Substitutions in an antibody Fv against a Vibrionaceae DUF7683 domain-containing protein

Target sequence: MKVVVEAFDKESELLVFEIEIEKLHLDKIKQIAGLTEDDMNFLLSGAGGFDLSADQVKEIEMATSKAIYRLDCDFQLGTGA

Starting Fv, with the heavy (H:) and light (L:) chains each numbered sequentially: VH: QVQLQESGPGLVKPSETLSLTCTVSGFSVSSFGLHWVRQAPGKGLEWLGVITIHGITYYNTPFTSRLTISVDTSKNQFSLKLSSVTAADTAVYYCARLYMTALKHWGQGTLVTVSS VL: EIVLTQSPDFQSVTPKEKVTITCRASQSISKDLHWYQQKPDQSPKLLIKHVTELMSGIPSRFSGSGSGTDFTLTINSLEAEDAATYYCQQIYTLLMTFGQGTKLEIK

Predicted structure:
Amino acid sequence: MKVVVEAFDKESELLVFEIEIEKLHLDKIKQIAGLTEDDMNFLLSGAGGFDLSADQVKEIEMATSKAIYRLDCDFQLGTGA
Amino acid sequence: QVQLQESGPGLVKPSETLSLTCTVSGFSVSSFGLHWVRQAPGKGLEWLGVITIHGITYYNTPFTSRLTISVDTSKNQFSLKLSSVTAADTAVYYCARLYMTALKHWGQGTLVTVSS
Amino acid sequence: EIVLTQSPDFQSVTPKEKVTITCRASQSISKDLHWYQQKPDQSPKLLIKHVTELMSGIPSRFSGSGSGTDFTLTINSLEAEDAATYYCQQIYTLLMTFGQGTKLEIK
């Protein structure tokens, strides 16, 4: 499984895009999202995700140099295939 | 419009298997975490379990030996089977869809009575 | 298992008054707590995510606060339509749990 930032449209609630987080960024993403080791195990097991605030998403953009944030979306740190 | 609807027998005999189906519309059963929650008459909400978008199931501890949650993508349905029921399993059963980390969308609930 | 204990179990309240419902967790759950409202013969309705995030369409008289083990739902001018049972839910662990509920009735 790979770690992703998932973007959900606020109106339809459907996933509209996701951005893969490379392994080299995982320690920084863990820090930005405030996750413990147990939280990381939960995430990597595929059991569920963690809601991200707008500020957390903007910090992830800075750490990964990827455009992610959109005003019309809600964001979650999750896993993908 | 997101909708969930529980269906199944309203009466189940002790020791038999309780079987319910949740039919959904407005979304695909493969795109969201899908939960079952029950509420015994006059009591609080009890979380039963989830099937994730990856097909992984997680059950509340008292139910790990008796509960099965499954998905039928061709019918856009997911289901619950609870084996070896007793009168303590009499409850309103709800299906619910996760949005982010919260159970935002619920079915109307269906009462299942376990009685001889 | 994380136990959520709500207080009070039941409260008879007067319209326009401020109402406070508490939820105490048996261990720290950070801010991983949601609030639901359930009216008689209806499904639960999500009110607040993550302690303080009011859901769209929920009146601004509802608010939440707390962190760690002690959480509060506040209704800052009760209306008759707020008569319902309120549940807190923790999502800190894989095995979600609900509080036992707090029933509000109008005097």
């Amino acid at each position: 499984m790979k770690v992703v930032v998932e973007a959900f449209d606020k109106e339809s609630e459907l996933l509209v895009f996701e951005i893969e987080i490379e392994k080299l960024h995982l320690d920084k993403i863990k820090q930005i999202a405030g996750l413990t080791e147990d939280d990381m195990n939960f995430l990597l097991s595929g059991a569920g995700g963690f809601d991200l605030s707008a500020d957390q998403v903007k910090e992830i953009e800075m750490a990964t140099s990827k455009a992610i944030y959109r005003l019309d979306c809600d964001f979650q740190l999750g896993t993908g295939a | 419009q997101v909708q969930l609807q529980e269906s199944g027998p309203g009466l189940v005999k002790p020791s038999e298997t309780l079987s319910l189906t949740c039919t959904v519309s407005g979304f695909s059963v493969s795109s969201f975490g899908l939960h079952w929650v029950r509420q015994a008459p006059g009591k609080g909400l009890e979380w039963l379990g989830v099937i994730t978008i990856h097909g992984i199931t997680y059950y509340n501890t008292p139910f790990t030996s008796r509960l099965t949650i499954s998905v039928d993508t061709s019918k856009n349905q997911f289901s619950l089977k609870l084996s070896s029921v007793t009168a303590a399993d009499t409850a309103v059963y709800y299906c619910a869809r996760l949005y982010m980390t919260a159970l935002k969308h619920w079915g109307q609930g269906t009462l299942v009575t376990v009685s001889s | 298992e994380i136990v959520l204990t709500q207080s009070p179990d039941f409260q008879s309240v007067t319209p326009k008054e401020k109402v406070t419902i508490t939820c105490r967790a048996s261990q720290s759950i950070s801010k991983d707590l949601h609030w639901y409202q359930q009216k008689p013969d209806q499904s639960p309705k999500l009110l607040i995510k993550h302690v303080t995030e009011l859901m769209s369409g929920i009146p601004s008289r509802f608010s939440g606060s707390g962190s760690g083990t002690d959480f509060t739902l506040t209704i800052n001018s009760l209306e008759a339509e707020d008569a319902a049972t309120y549940y807190c839910q923790q999502i800190y662990t894989l095995l979600m749990t609900f509080g036992q509920g707090t029933k509000l009735e109008i005097k």

All structures and binding effects described here were computed, and none were measured.

1. The first mutant changed I to K at position H:53, in CDR-H2, and was expected to be a stronger binder than the starting design. The isoleucine had made no lasting contact with the target. The lysine formed a salt bridge with target E6 and a hydrogen bond to the backbone of target T79, so its long, positively charged side chain appeared to suit these strand residues. The substitution was kept.

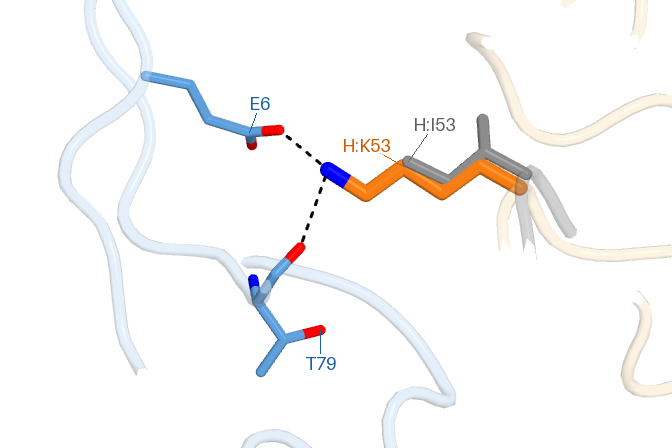
I to K at position H:53, with the old side chain in gray, the new one in orange and target E6 and T79 in blue. In every panel, a dashed line is a polar contact in that particular model; the text counts only contacts that most of the models share.

2. Y to D at position H:58, in CDR-H2, was paired with K to L at position H:104, in CDR-H3. Predicted affinity was about unchanged, and neither was kept. H:D58 lost the tyrosine's packing against target A47, and H:L104 gave up a salt bridge with target E13, which it now only grazed. New packing of H:I56 against target G46 may have compensated, or the lost contacts may have contributed little.

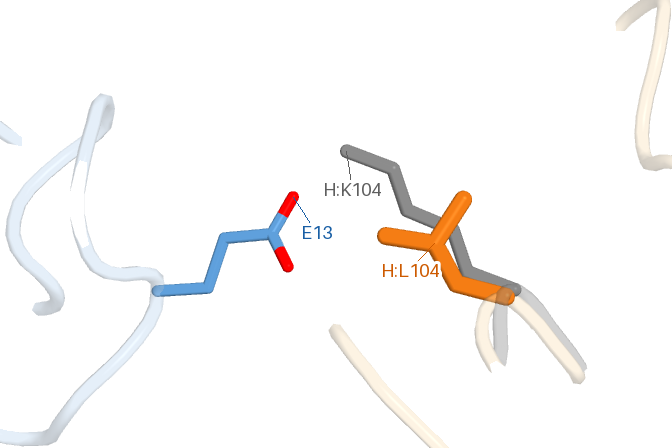
K to L at position H:104, beside target E13.

3. Together, G to N at position H:33, in CDR-H1, and L to P at position L:94, in CDR-L3, were expected to enhance affinity. Where glycine had made no stable contact, H:N33 hydrogen-bonded to the backbone of target A47. L:P94 retained the leucine's packing against target F42 and also reached A47. A closer hold on this target loop may have outweighed the costs: H:Y99 and H:T101 lost their hydrogen bonds to target D74 and D51, respectively, and the acidic L:D32 and L:E53 came near target D39 and D51. Both substitutions were carried forward, though neither could be credited alone.

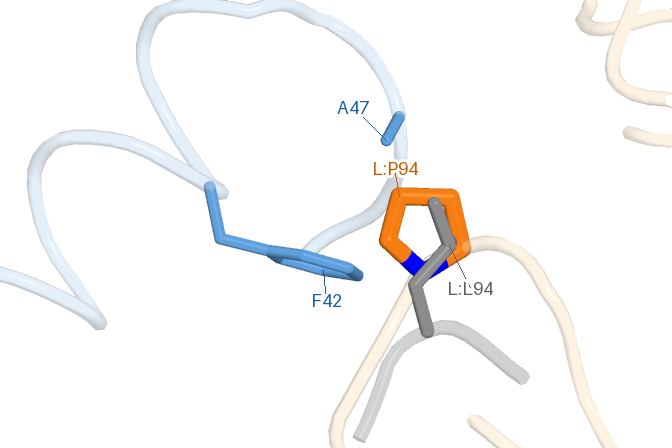
L to P at position L:94, with target F42 and A47.

4. A mutant combining Y to N at position H:58 with T to I at position L:93, in CDR-L3, was inferior by the score to the best design so far. H:N58 lacked the tyrosine's contact with target A47, while L:I93 packed against target F42, which the threonine had only brushed. Elsewhere H:Y99 regained its hydrogen bond to target D74, but H:R97 lost one to the backbone of target E13. The added hydrophobic contact was apparently not enough, and both substitutions were dropped.

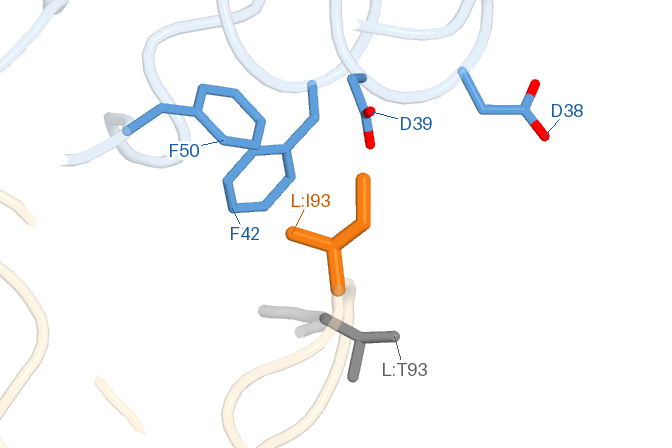
T to I at position L:93, with the old binder laid onto the new pose near target D38, D39, F42 and F50.

5. N to S at position H:33 and Y to W at position H:99, in CDR-H3, were jointly expected to reduce affinity sharply. H:N33 had bonded to the backbone of target A47, and H:Y99 had rested against target F8 and E13. The mutant could not be placed reliably on the target, so its contacts offered no explanation. It was set aside.

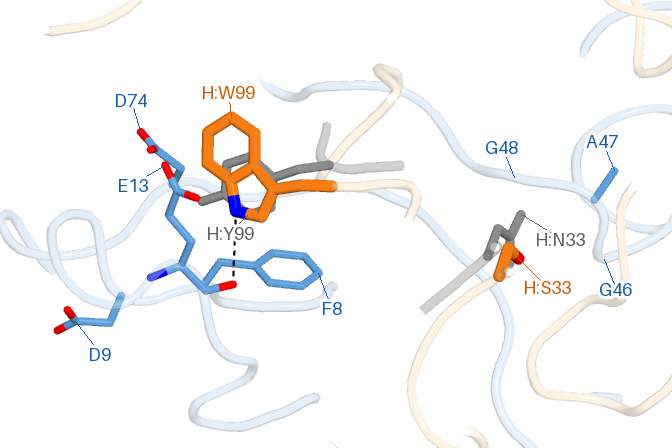
Y to W at position H:99 and N to S at position H:33, with target residues including F8, E13 and A47.

6. With T to S at position H:101, in CDR-H3, the Fv was expected to be a much stronger binder. The threonine had only skimmed target G49, D51 and Q76, whereas the serine hydrogen-bonded to both D51 and Q76. Serine keeps the hydroxyl but lacks the methyl group, which probably let it settle between these polar partners. H:N33 and H:Y58 also gained hydrogen bonds to the backbone of target G46 and S45, respectively, while H:H54 lost one to the backbone of target T79. This mutant became the best design so far.

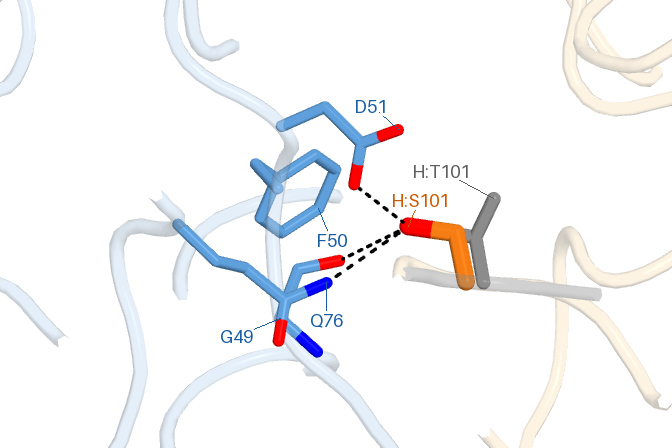
T to S at position H:101, among target G49, F50, D51 and Q76.

7. The next mutant carried N to L at position H:33 and M to L at position H:100, in CDR-H3. It was far inferior by the score and was discarded. H:L33 touched target A47, but its hydrocarbon side chain could not replace the asparagine's hydrogen bonds to the backbone of target G46 and A47. H:L100 kept target F8 and D74 but traded D51 and F75 for Q76, and H:S101 lost its bond to target Q76. Either substitution could have caused the decline.

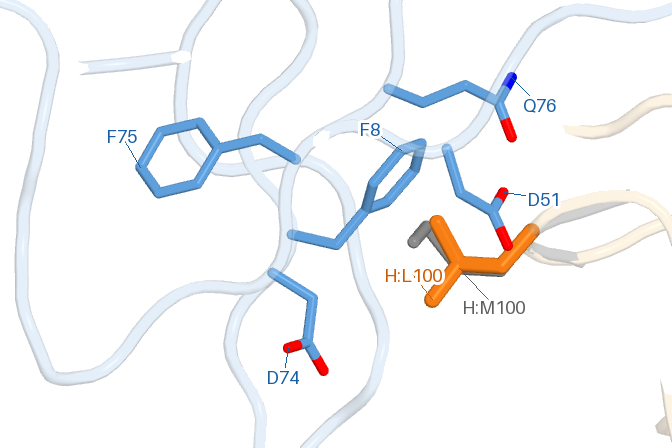
M to L at position H:100, with target F8, D51, D74, F75 and Q76.

8. Changing K to R at position L:49, in the framework, along with P to W at position L:94 was expected to give a much weaker binder. Although arginine preserved the positive charge, it did not preserve the salt bridge with target D51, which suggests that geometry mattered too. The tryptophan packed against target F42 but lost A47, and H:N33 no longer bonded to target G46. Neither substitution was retained.

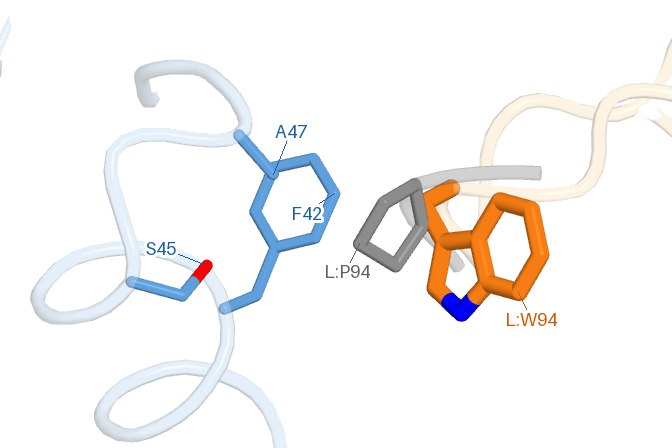
P to W at position L:94, near target F42, S45 and A47.

9. M to W at position H:100 came with S to H at position H:101, and the pair was expected to reduce affinity greatly. The methionine had lain against target F8, D51, D74 and F75, and the serine had bonded to target D51 and Q76. Two adjacent rings may have been too bulky here, but the modelled complex was too uncertain to show this. The best design so far stood.

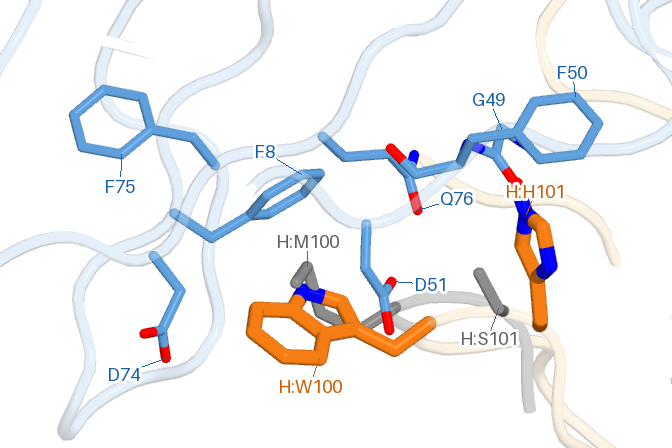
M to W at position H:100 and S to H at position H:101, with target residues including F8, D51 and Q76.

10. F to W at position H:32, in CDR-H1, plus Y to K at position H:99 gave a mutant that was far inferior by the score. H:W32 met target F8 as the phenylalanine had, and H:K99 kept the contacts with target F8 and E13 while adding a salt bridge to E13. H:M100 gained a backbone hydrogen bond to target Q76, but H:S101 lost its bond there, as did H:R97 with target E13. These exchanges did not clearly account for so large a drop, and the pair was rejected.

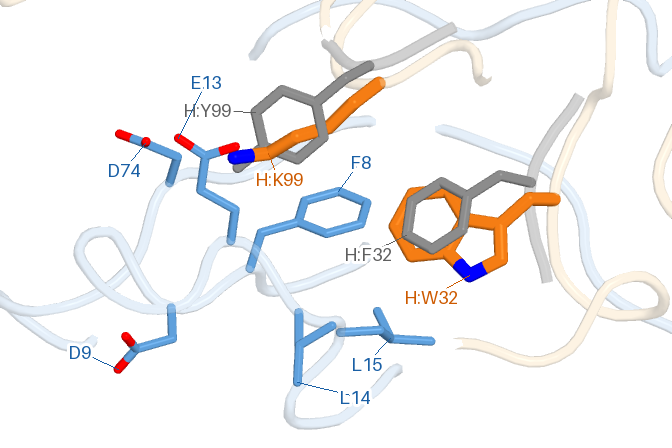
Y to K at position H:99 and F to W at position H:32, with target residues including F8, E13 and L14.

11. After H to M at position H:54, in CDR-H2, and M to Y at position H:100, a much weaker binder was expected. H:M54 lay against target M1, G80 and A81 but lacked the histidine's hydrogen bond to target T79. H:Y100 bonded to the backbone of target F75 yet lost F8, and H:S101 again let go of target Q76. The losses plausibly outweighed the new bond, and neither change was kept.

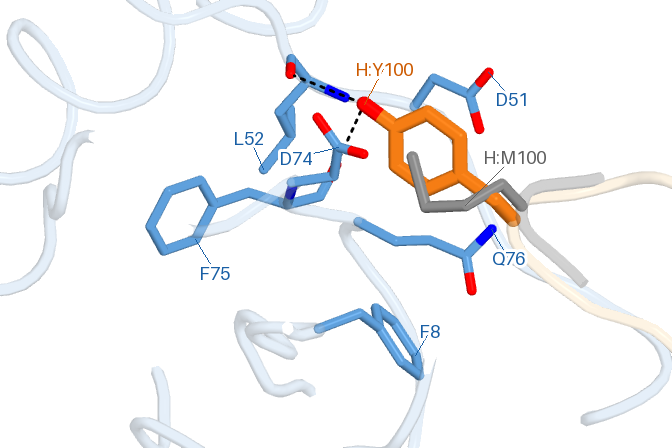
M to Y at position H:100, with target F8, D51, L52, D74, F75 and Q76.

12. On its own, P to F at position L:94 was expected to reduce affinity. Like leucine and tryptophan before it, phenylalanine packed against target F42 without the proline's contact with A47. The compact proline ring therefore seemed to fit between the target's helix and loop better than a larger hydrophobic group, even though H:Y58 picked up target A47 in this mutant. Proline stayed.

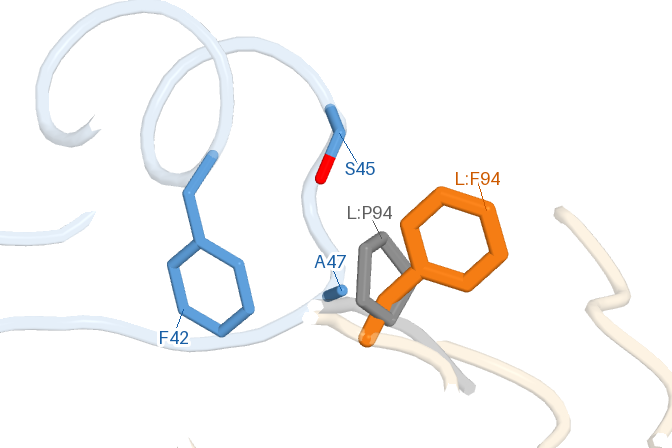
P to F at position L:94, near target F42, S45 and A47.

13. Y to H at position H:99 was tested with T to N at position L:93. By the score, this mutant was inferior, and it was not carried forward. H:H99 still packed against target F8 and E13, and L:N93 stayed at the fringe of target F42, so the direct contacts explained little. The smaller ring, or the loss of the hydrogen bond from H:R97 to the backbone of target E13, may have contributed.

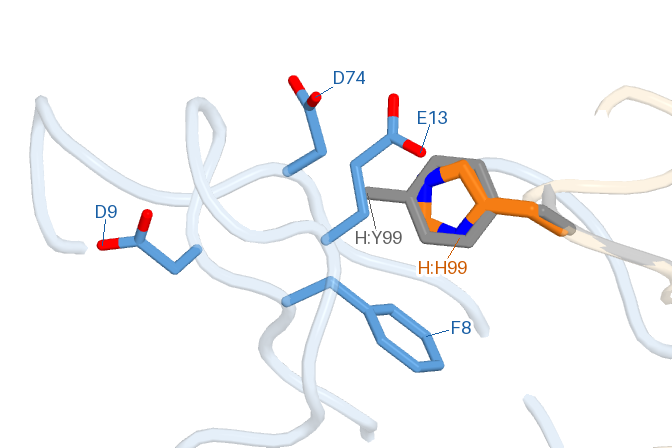
Y to H at position H:99, with target F8, D9, E13 and D74.

14. The single substitution H to F at position L:50, in CDR-L2, was expected to yield a weaker binder. Both side chains made only marginal contact with target D51, leaving the result unexplained by contacts. One possibility is that a polar ring is a better neighbor for a carboxylate than a nonpolar one. Histidine was retained.

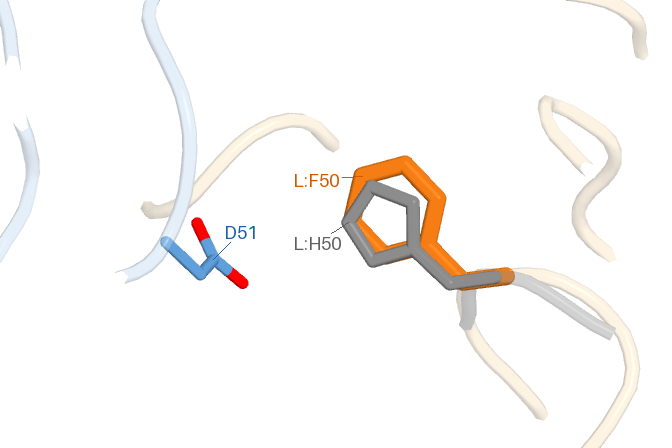
H to F at position L:50, beside target D51.

15. Combining K to Y at position H:53 with M to G at position H:100 was expected to reduce affinity severely. The changes removed the charge that had paired with target E6 and the side chain that had covered target F8, D51, D74 and F75. No trustworthy binding arrangement emerged, so these remained only likely causes. The mutant was not kept.

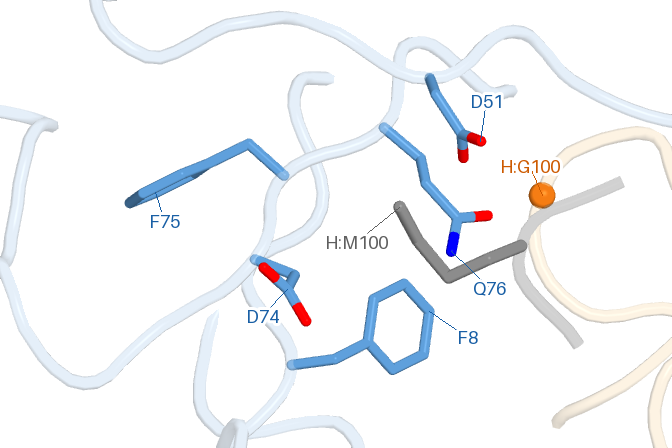
M to G at position H:100, with target F8, D51, D74, F75 and Q76.

The best design overall was mutant 6, which had a confidently modelled interface and was expected to be a much stronger binder than the start. It carried G to N at position H:33, I to K at position H:53, T to S at position H:101 and L to P at position L:94.

Its sequence: VH: QVQLQESGPGLVKPSETLSLTCTVSGFSVSSFNLHWVRQAPGKGLEWLGVITKHGITYYNTPFTSRLTISVDTSKNQFSLKLSSVTAADTAVYYCARLYMSALKHWGQGTLVTVSS VL: EIVLTQSPDFQSVTPKEKVTITCRASQSISKDLHWYQQKPDQSPKLLIKHVTELMSGIPSRFSGSGSGTDFTLTINSLEAEDAATYYCQQIYTPLMTFGQGTKLEIK

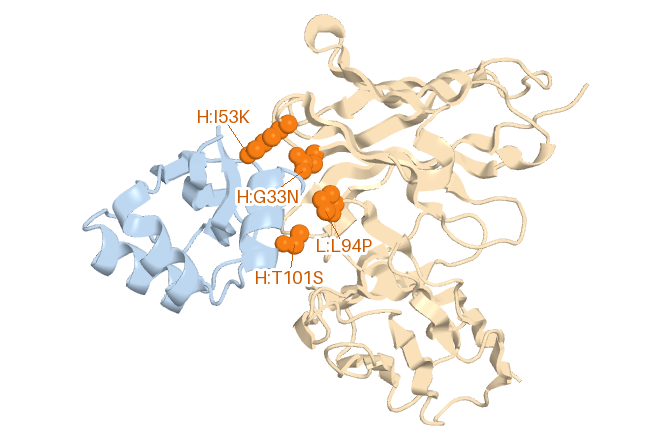
The whole final complex, with the target in pale blue, the binder in pale orange and the side chains that differ from the start as orange spheres.

Against this target, the predictions most directly favored three features, each tested by a single substitution: a positive lysine at H:53 for target E6 and the T79 backbone, a small hydroxyl side chain at H:101 for target D51 and Q76, and a compact proline at L:94 against target F42 and A47. A single substitution also favored histidine over phenylalanine at L:50.

Paired substitutions gave less certain support to an amide at H:33 for the backbone of target G46 and A47, histidine at H:54 for target T79, tyrosine at H:99 against target F8 and E13, a flexible methionine at H:100 across target F8, D51, D74 and F75, and lysine at L:49 for target D51. H:R97, H:K104 and H:H105 surrounded target E13, although one mutant lost the H:K104 salt bridge with little predicted effect.

The predictions argued against aromatic side chains at L:94 and against every tested pair that replaced H:Y99 or H:M100. Overall, they favored well-placed polar groups and a close fit over added bulk.